Q: What is the target?

A: Bacterial phosphoribosylglycinamide formyltransferase, an enzyme of purine synthesis, paired here with a 66-residue minibinder. Every structure and binding outcome is a prediction from modelled complexes, not a measurement.

Q: These are the sequences.

Target: MKRPFSSEKSRNAIWAGSASSLSDSGTPHIPAAHPRGPVRVGVLVSGNGSNLQSIIDHSEQGKIHASVVCVISNREDAHALERARRHGIPAIHVDHRSYPDRFSFDAAVVQILRDHQVELVALAGFNRIVSRVMLDAFPTAILNIHPALLPAFPGNHAQRQALHHGAKIAGCTVHFVDSGTDTGPIIAQAAVPVLDTDTEDTLSRRILAEEHKVYPAVIQLYAEGKLRVEGRRVFVEGGSEAVSSYLENPPLESVRSIPATIPSSQNPGNPSEERQG

Starting binder: MRFYARFLFFSDDEVEQLMAAAENEQQRQEVINLLQQYDQSGNGDFNFDQEDFQDLIEELPREFAQ

Co-folded model of the target and the binder:
């Protein structure tokens, strides 16, 4: 296991937590990368926590300039808590049933996050809707990941929805969480093919593999200060380079590569063989 | 008749149960907002089961009583 840049002693940067980085237009502005040390991430989970595990692994391998400093679950039996303990990360159960409402529950969660100097909150399978208490404490500093190419297939069982609808392309979305009635501003999406042989399980695993890459990458962009929010748009510094490839499913290149016949003859088309799409 | 946006996280029966907690238009709109937020929440790494739903059903009226 490799420790990223541990010789560079981090200065405590509250920079991402300053909350007052809004532009004059009222558009939230993500502060530039803080130079003092890894962004301190708090993760909220209710279940298995495979995205939590990916974030932890990327941090420990030095692939992202962020560190998971606490893991909070409303479910005592969440496997994610065991994942955190195995890595020596504070694993904290906060029983939502011990609180009269979401606001008092969120206040307790916010206090724990603050006690660990969390700067960025990542929702990684959290089954509660955060209230304004959380949103006010972490303005433009709460991330979520959804297993669909939002706005398509919102809600429960997104992979099942994609299969039932006959979608040919699915994927995942990382977005900010805000108080709106729509998805918060989208930061990044990864697309995958839906194969004719897919089940909900095989599609879900294919999407999850991309989630495990995209979520840590977005956390890295946040840590580098490369995200700027204007209304519903998130602009990524250095992220607008020309795309060198695209996803097409089913593969159609063999169809486009058949030469047009100049004579008006009834030539049979050439059979396409073994083209990969 | 008001046509609710289709809500995709909860079944129609679950939506009716949650809406029953609302006693006025402000509370009704708050339930609608909550239903829309659940539609955005995703279900990749978590299970939302019947116990989670019962907790929500019990919690919502207490929030309105404040």

What is the site like?

A: It is mostly loops, including the target's Ser46 to Gly49, Ala124 to Ile129 and Pro154 to His157. The starting binder, our first lead, has no reliable pose.

Q: Do lysine in place of Leu8, methionine in place of Ser41 and tyrosine in place of Phe46 reduce predicted binding?

A: No, they increase it, and a pose emerges. All three sit in binder loops. Lys8 grazes the target's Pro154, and Met41 rests against Ile129. Tyr46 lies against the target's Ser46, Gly47, Gly125 and Asn127, hydrogen-bonding to Arg75 and Asn127. The edits share the credit, and this mutant becomes the current lead.

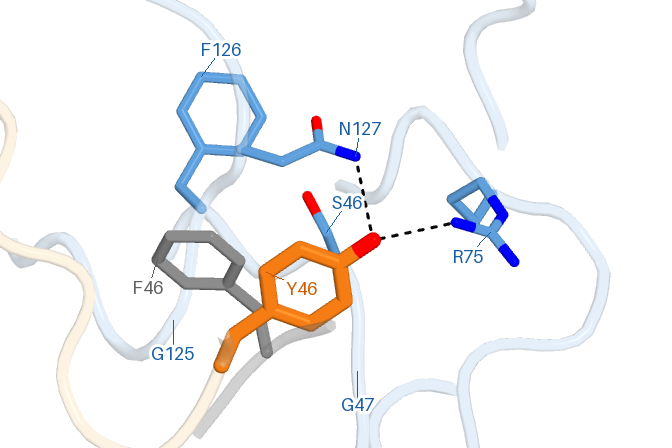
Tyrosine in place of Phe46 near the target's Arg75 and Asn127, with the old side chain gray, the new orange and target residues blue. Dashes in these pictures mark polar contacts in a single prediction; the discussion ignores those that don't recur across predictions.

Q: Do isoleucine in place of Phe9, lysine in place of Gly44 and leucine in place of Arg62 give better predicted affinity than the current lead has?

A: No, far poorer, with no dependable pose. In the lead, loop residue Phe9 touches the target's Gly155 and Asn156, Gly44 makes a backbone hydrogen bond with Ile145, and Arg62 in helix 3 bonds to Tyr99's backbone. Lysine may be too long for position 44, but any of the edits could be responsible.

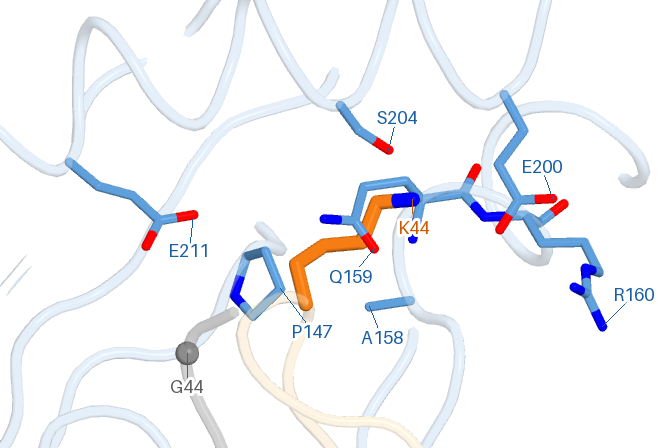
Lysine in place of Gly44, overlaid on the earlier pose near the target's Pro147, Gln159 and Glu211.

Q: Would the mutant with arginine in place of Gln37, serine in place of Gly42 and leucine in place of Phe48 bind weaker or stronger?

A: Much weaker, the models predict, and the pose is lost. Gln37 in helix 2 had leaned on the target's Ile129, while the loop backbone at Gly42 and Phe48 bonded to Asn144 and Asn156. Charge beside Ile129 or reduced loop flexibility could explain this.

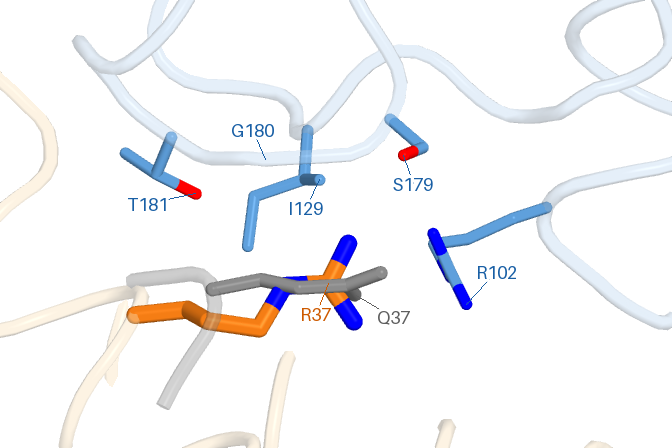
Arginine in place of Gln37, with the target's Arg102, Ile129 and Thr181.

Q: Is the mutant with lysine in place of Glu23, lysine in place of Gln36 and glutamate in place of Gln50 predicted to bind worse?

A: No, it's better, and becomes the current lead. Position 36 in helix 2 now reaches the target's Thr181, while positions 23 and 50 make no lasting contact before or after. Elsewhere, the binder's Gln40 gains contact with Asp182 and Thr183, though Asn47 loses Asn156 and His157. No single edit can be credited.

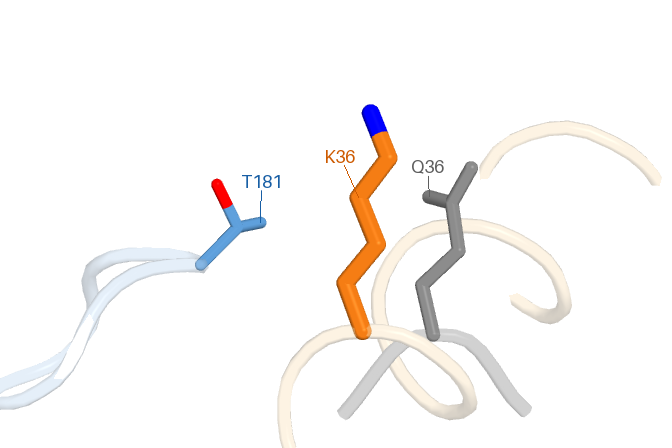
Lysine in place of Gln36, beside the target's Thr181.

Q: How would you characterise the impact of leucine in place of Tyr46 on the bound state?

A: The modelled bound state is about as stable, so the lead stays. Leucine gives up the hydrogen bonds to the target's Arg75 and Asn127 but nestles against Gly125, Phe126 and Asn127. Nonpolar bulk apparently suffices here.

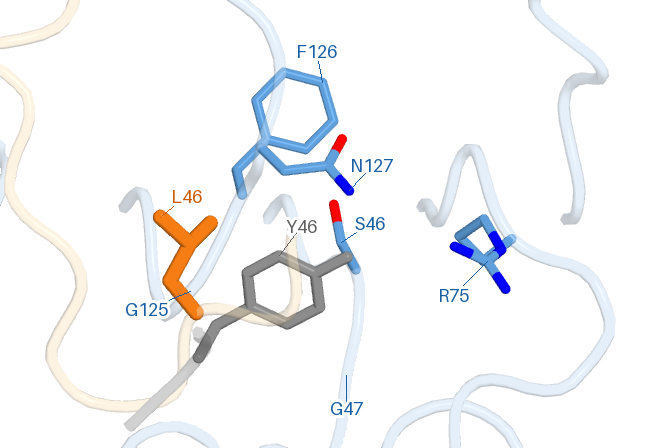
Leucine in place of Tyr46, with the target's Arg75, Gly125, Phe126 and Asn127.

Q: I need a binder at least as good as the current lead. Does valine in place of Arg62 clear that bar?

A: No, its predicted binding falls short. Valine keeps contact with the target's Pro100 but loses the hydrogen bond to Tyr99's backbone. This helix 3 position probably benefits from arginine's reach and hydrogen-bond donors.

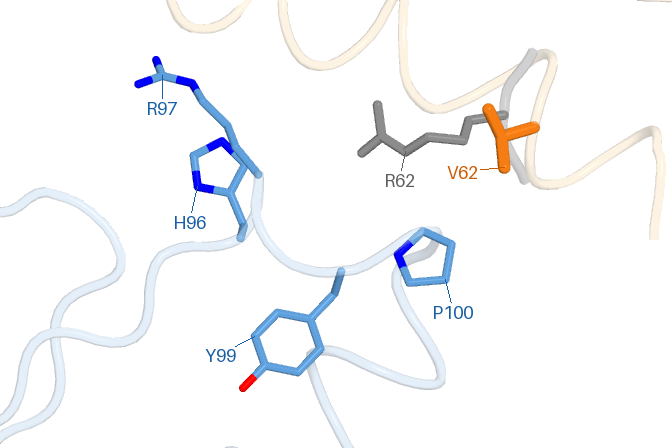
Valine in place of Arg62, near the target's Tyr99 and Pro100.

Q: Do histidine in place of Lys36, valine in place of Gly42 and leucine in place of Phe48 reduce predicted binding?

A: Yes, sharply. His36 loses the target's Thr181. Val42 skims His146 and Gly155, where glycine skimmed Asn144 to His146, and neighbouring Met41 loses its backbone bond to His146. Leu48 keeps Asn127 and adds Asn156. Branched valine may distort the loop, though the edits cannot be separated.

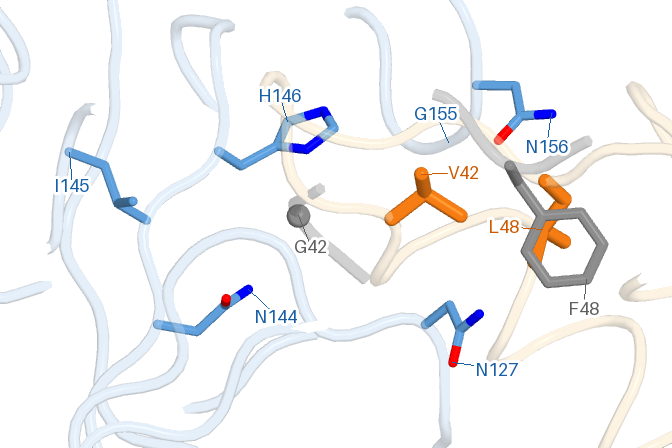
Valine in place of Gly42 and leucine in place of Phe48, with the target's Asn127, His146, Gly155 and Asn156.

Q: Does arginine in place of Tyr38 give better predicted affinity?

A: No, far poorer, and no reliable pose remains. Tyr38 in helix 2 had rested on the target's Ile129. A flexible, charged chain is likely a poor substitute for a ring on that hydrophobic surface, especially with the target's Arg128 next door.

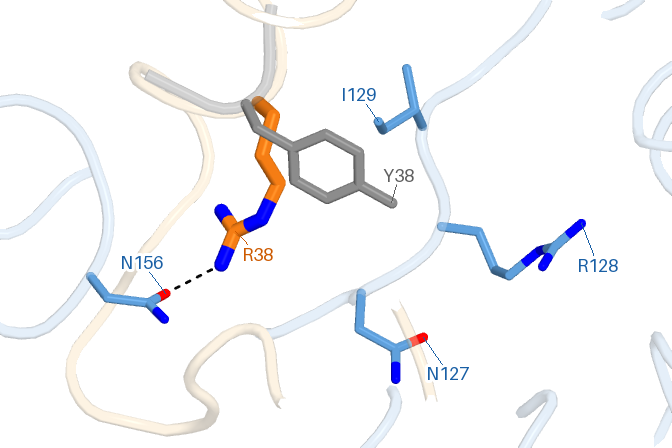
Arginine in place of Tyr38, near the target's Asn127, Arg128 and Ile129.

Q: Would alanine in place of Gly42, lysine in place of Tyr46 and valine in place of Glu63 make binding weaker or stronger?

A: Much weaker by prediction, with no settled pose. Gly42 had lightly touched the target's Asn144 to His146, Tyr46 had bonded to Arg75, and Glu63 in helix 3 had formed a salt bridge with Arg102. Valine cannot make that bridge, and lysine may repel Arg75, but the blame is unresolved.

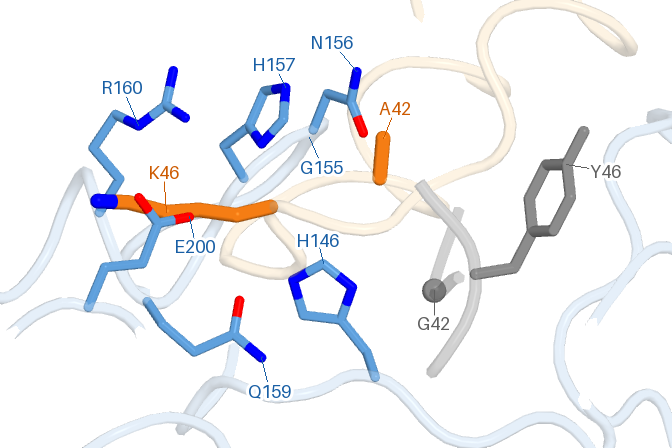
Lysine in place of Tyr46 and alanine in place of Gly42, overlaid on the earlier pose near the target's His146, Asn156 and Arg160.

Q: Is the mutant with asparagine in place of Lys36 predicted to bind worse?

A: No, they're comparable, and the lead stays. The shorter asparagine only brushes the target's Thr181, suggesting that lysine's charge and closer contact matter little.

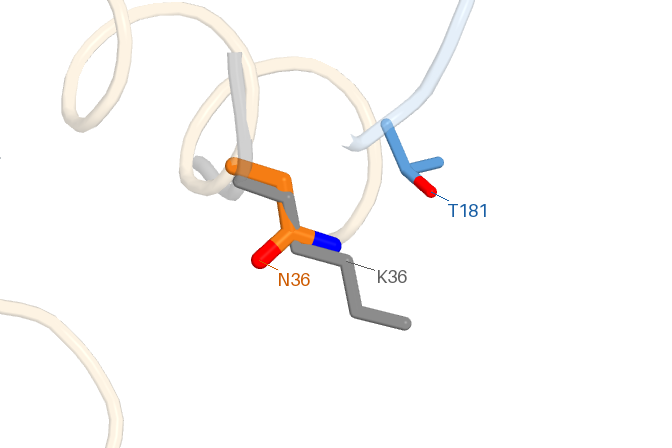
Asparagine in place of Lys36, beside the target's Thr181.

Q: What impact does serine in place of Asn43 have on the bound state?

A: It is predicted to be stabilised, making this the current lead. This loop position trades a hydrogen bond to the target's Asn156 for slight contact with Gly125 and Pro147, while the binder's Asp45 gains a bond to Asn51. A smaller side chain may let the loop seat better.

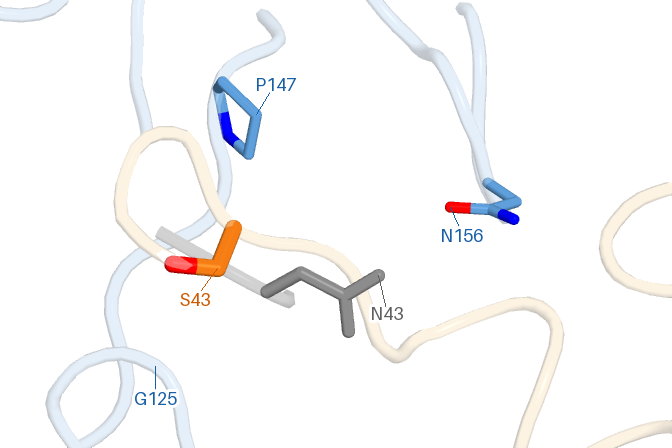
Serine in place of Asn43, with the target's Gly125, Pro147 and Asn156.

Q: Does the mutant with alanine in place of Gln37 and serine in place of Gly44 at least match the current lead?

A: Yes, it surpasses it in predicted binding and takes over as lead. Ala37 retains the target's Ile129. Ser44 hydrogen-bonds to Gln159 and Glu211, which glycine only grazed, so a small hydroxyl seems to suit this spot. The binder's Lys8, Tyr38 and Gln40 also gain hydrogen bonds. Either edit may contribute.

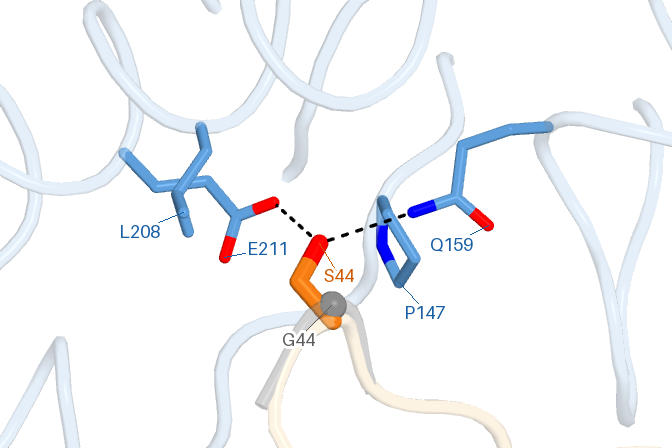
Serine in place of Gly44, with the target's Pro147, Gln159, Leu208 and Glu211.

Q: Do leucine in place of Asp45 and proline in place of Asp52 reduce predicted binding?

A: Yes, greatly. Asp45 had tied the binder's loop to the target's Asn48 through Asn51 with hydrogen bonds, whereas leucine finds no stable contact. Asp52 had paired with Arg75 and bonded to Asn127. Proline only grazes Asn127 and may disturb helix 3. Either loss could explain the drop.

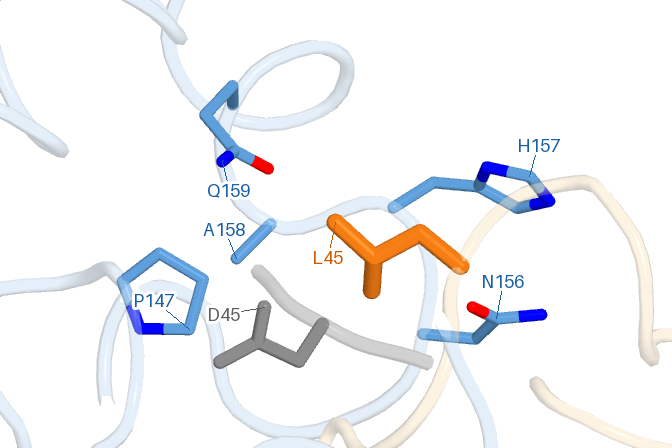
Leucine in place of Asp45, with the old binder overlaid on the new pose near the target's Pro147, Asn156 and His157.

Q: Does glutamate in place of Gln40 give better predicted affinity?

A: No, about equal, so it is not kept. This helix 2 position retains its backbone bond with the target's Gly155 and shifts from Pro154 to Asp182, despite their like charges. The backbone bond may matter more than the side chain.

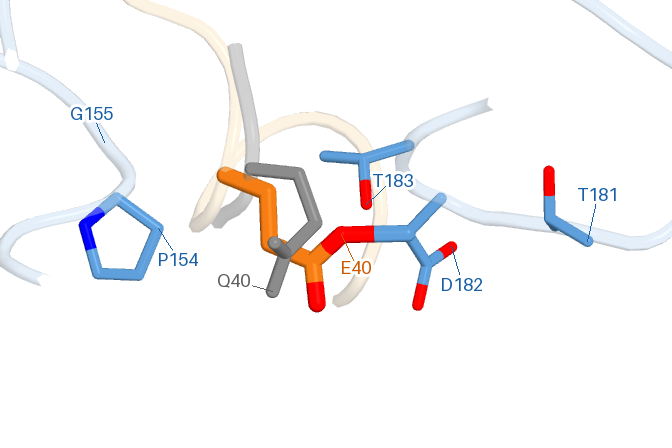
Glutamate in place of Gln40, with the target's Pro154, Gly155 and Asp182.

Q: Which design is best overall?

A: The lead that introduced Ala37 and Ser44, also carrying Lys8, Lys23, Lys36, Met41, Ser43, Tyr46 and Glu50. It is predicted to bind far better than the start, with a confidently modelled interface.

Its sequence: MRFYARFKFFSDDEVEQLMAAAKNEQQRQEVINLLKAYDQMGSSDYNFDEEDFQDLIEELPREFAQ

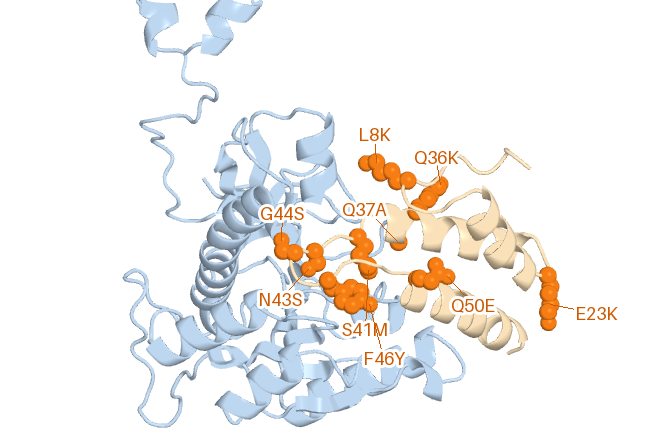
The final complex, target pale blue and binder pale orange, with side chains that differ from the start as orange spheres.

Q: What does this target want from a binder?

A: The predictions favor hydrophobic cover for the target's Ile129, supplied by the binder's Leu34, Ala37, Tyr38 and Met41. In the adjoining loop they favor glycine at 42, small serines at 43 and 44, aspartate at 45 to bond with the target's Ser50 and Asn51, and tyrosine or leucine at 46.

On helix 3, the binder's acidic Glu51, Asp52, Asp55, Glu59 and Glu63 meet the target's Arg75, Arg97, Arg102 and Arg128, while Arg62 reaches Tyr99's backbone. Positions 36 and 40 tolerate some polar alternatives.

The clearest edits to avoid are arginine at 38 and valine at 62. Replacing Gly42, removing the acids at 45, 52 or 63, and adding long positive side chains at 37, 44 or 46 also look risky, though each appears only alongside other edits.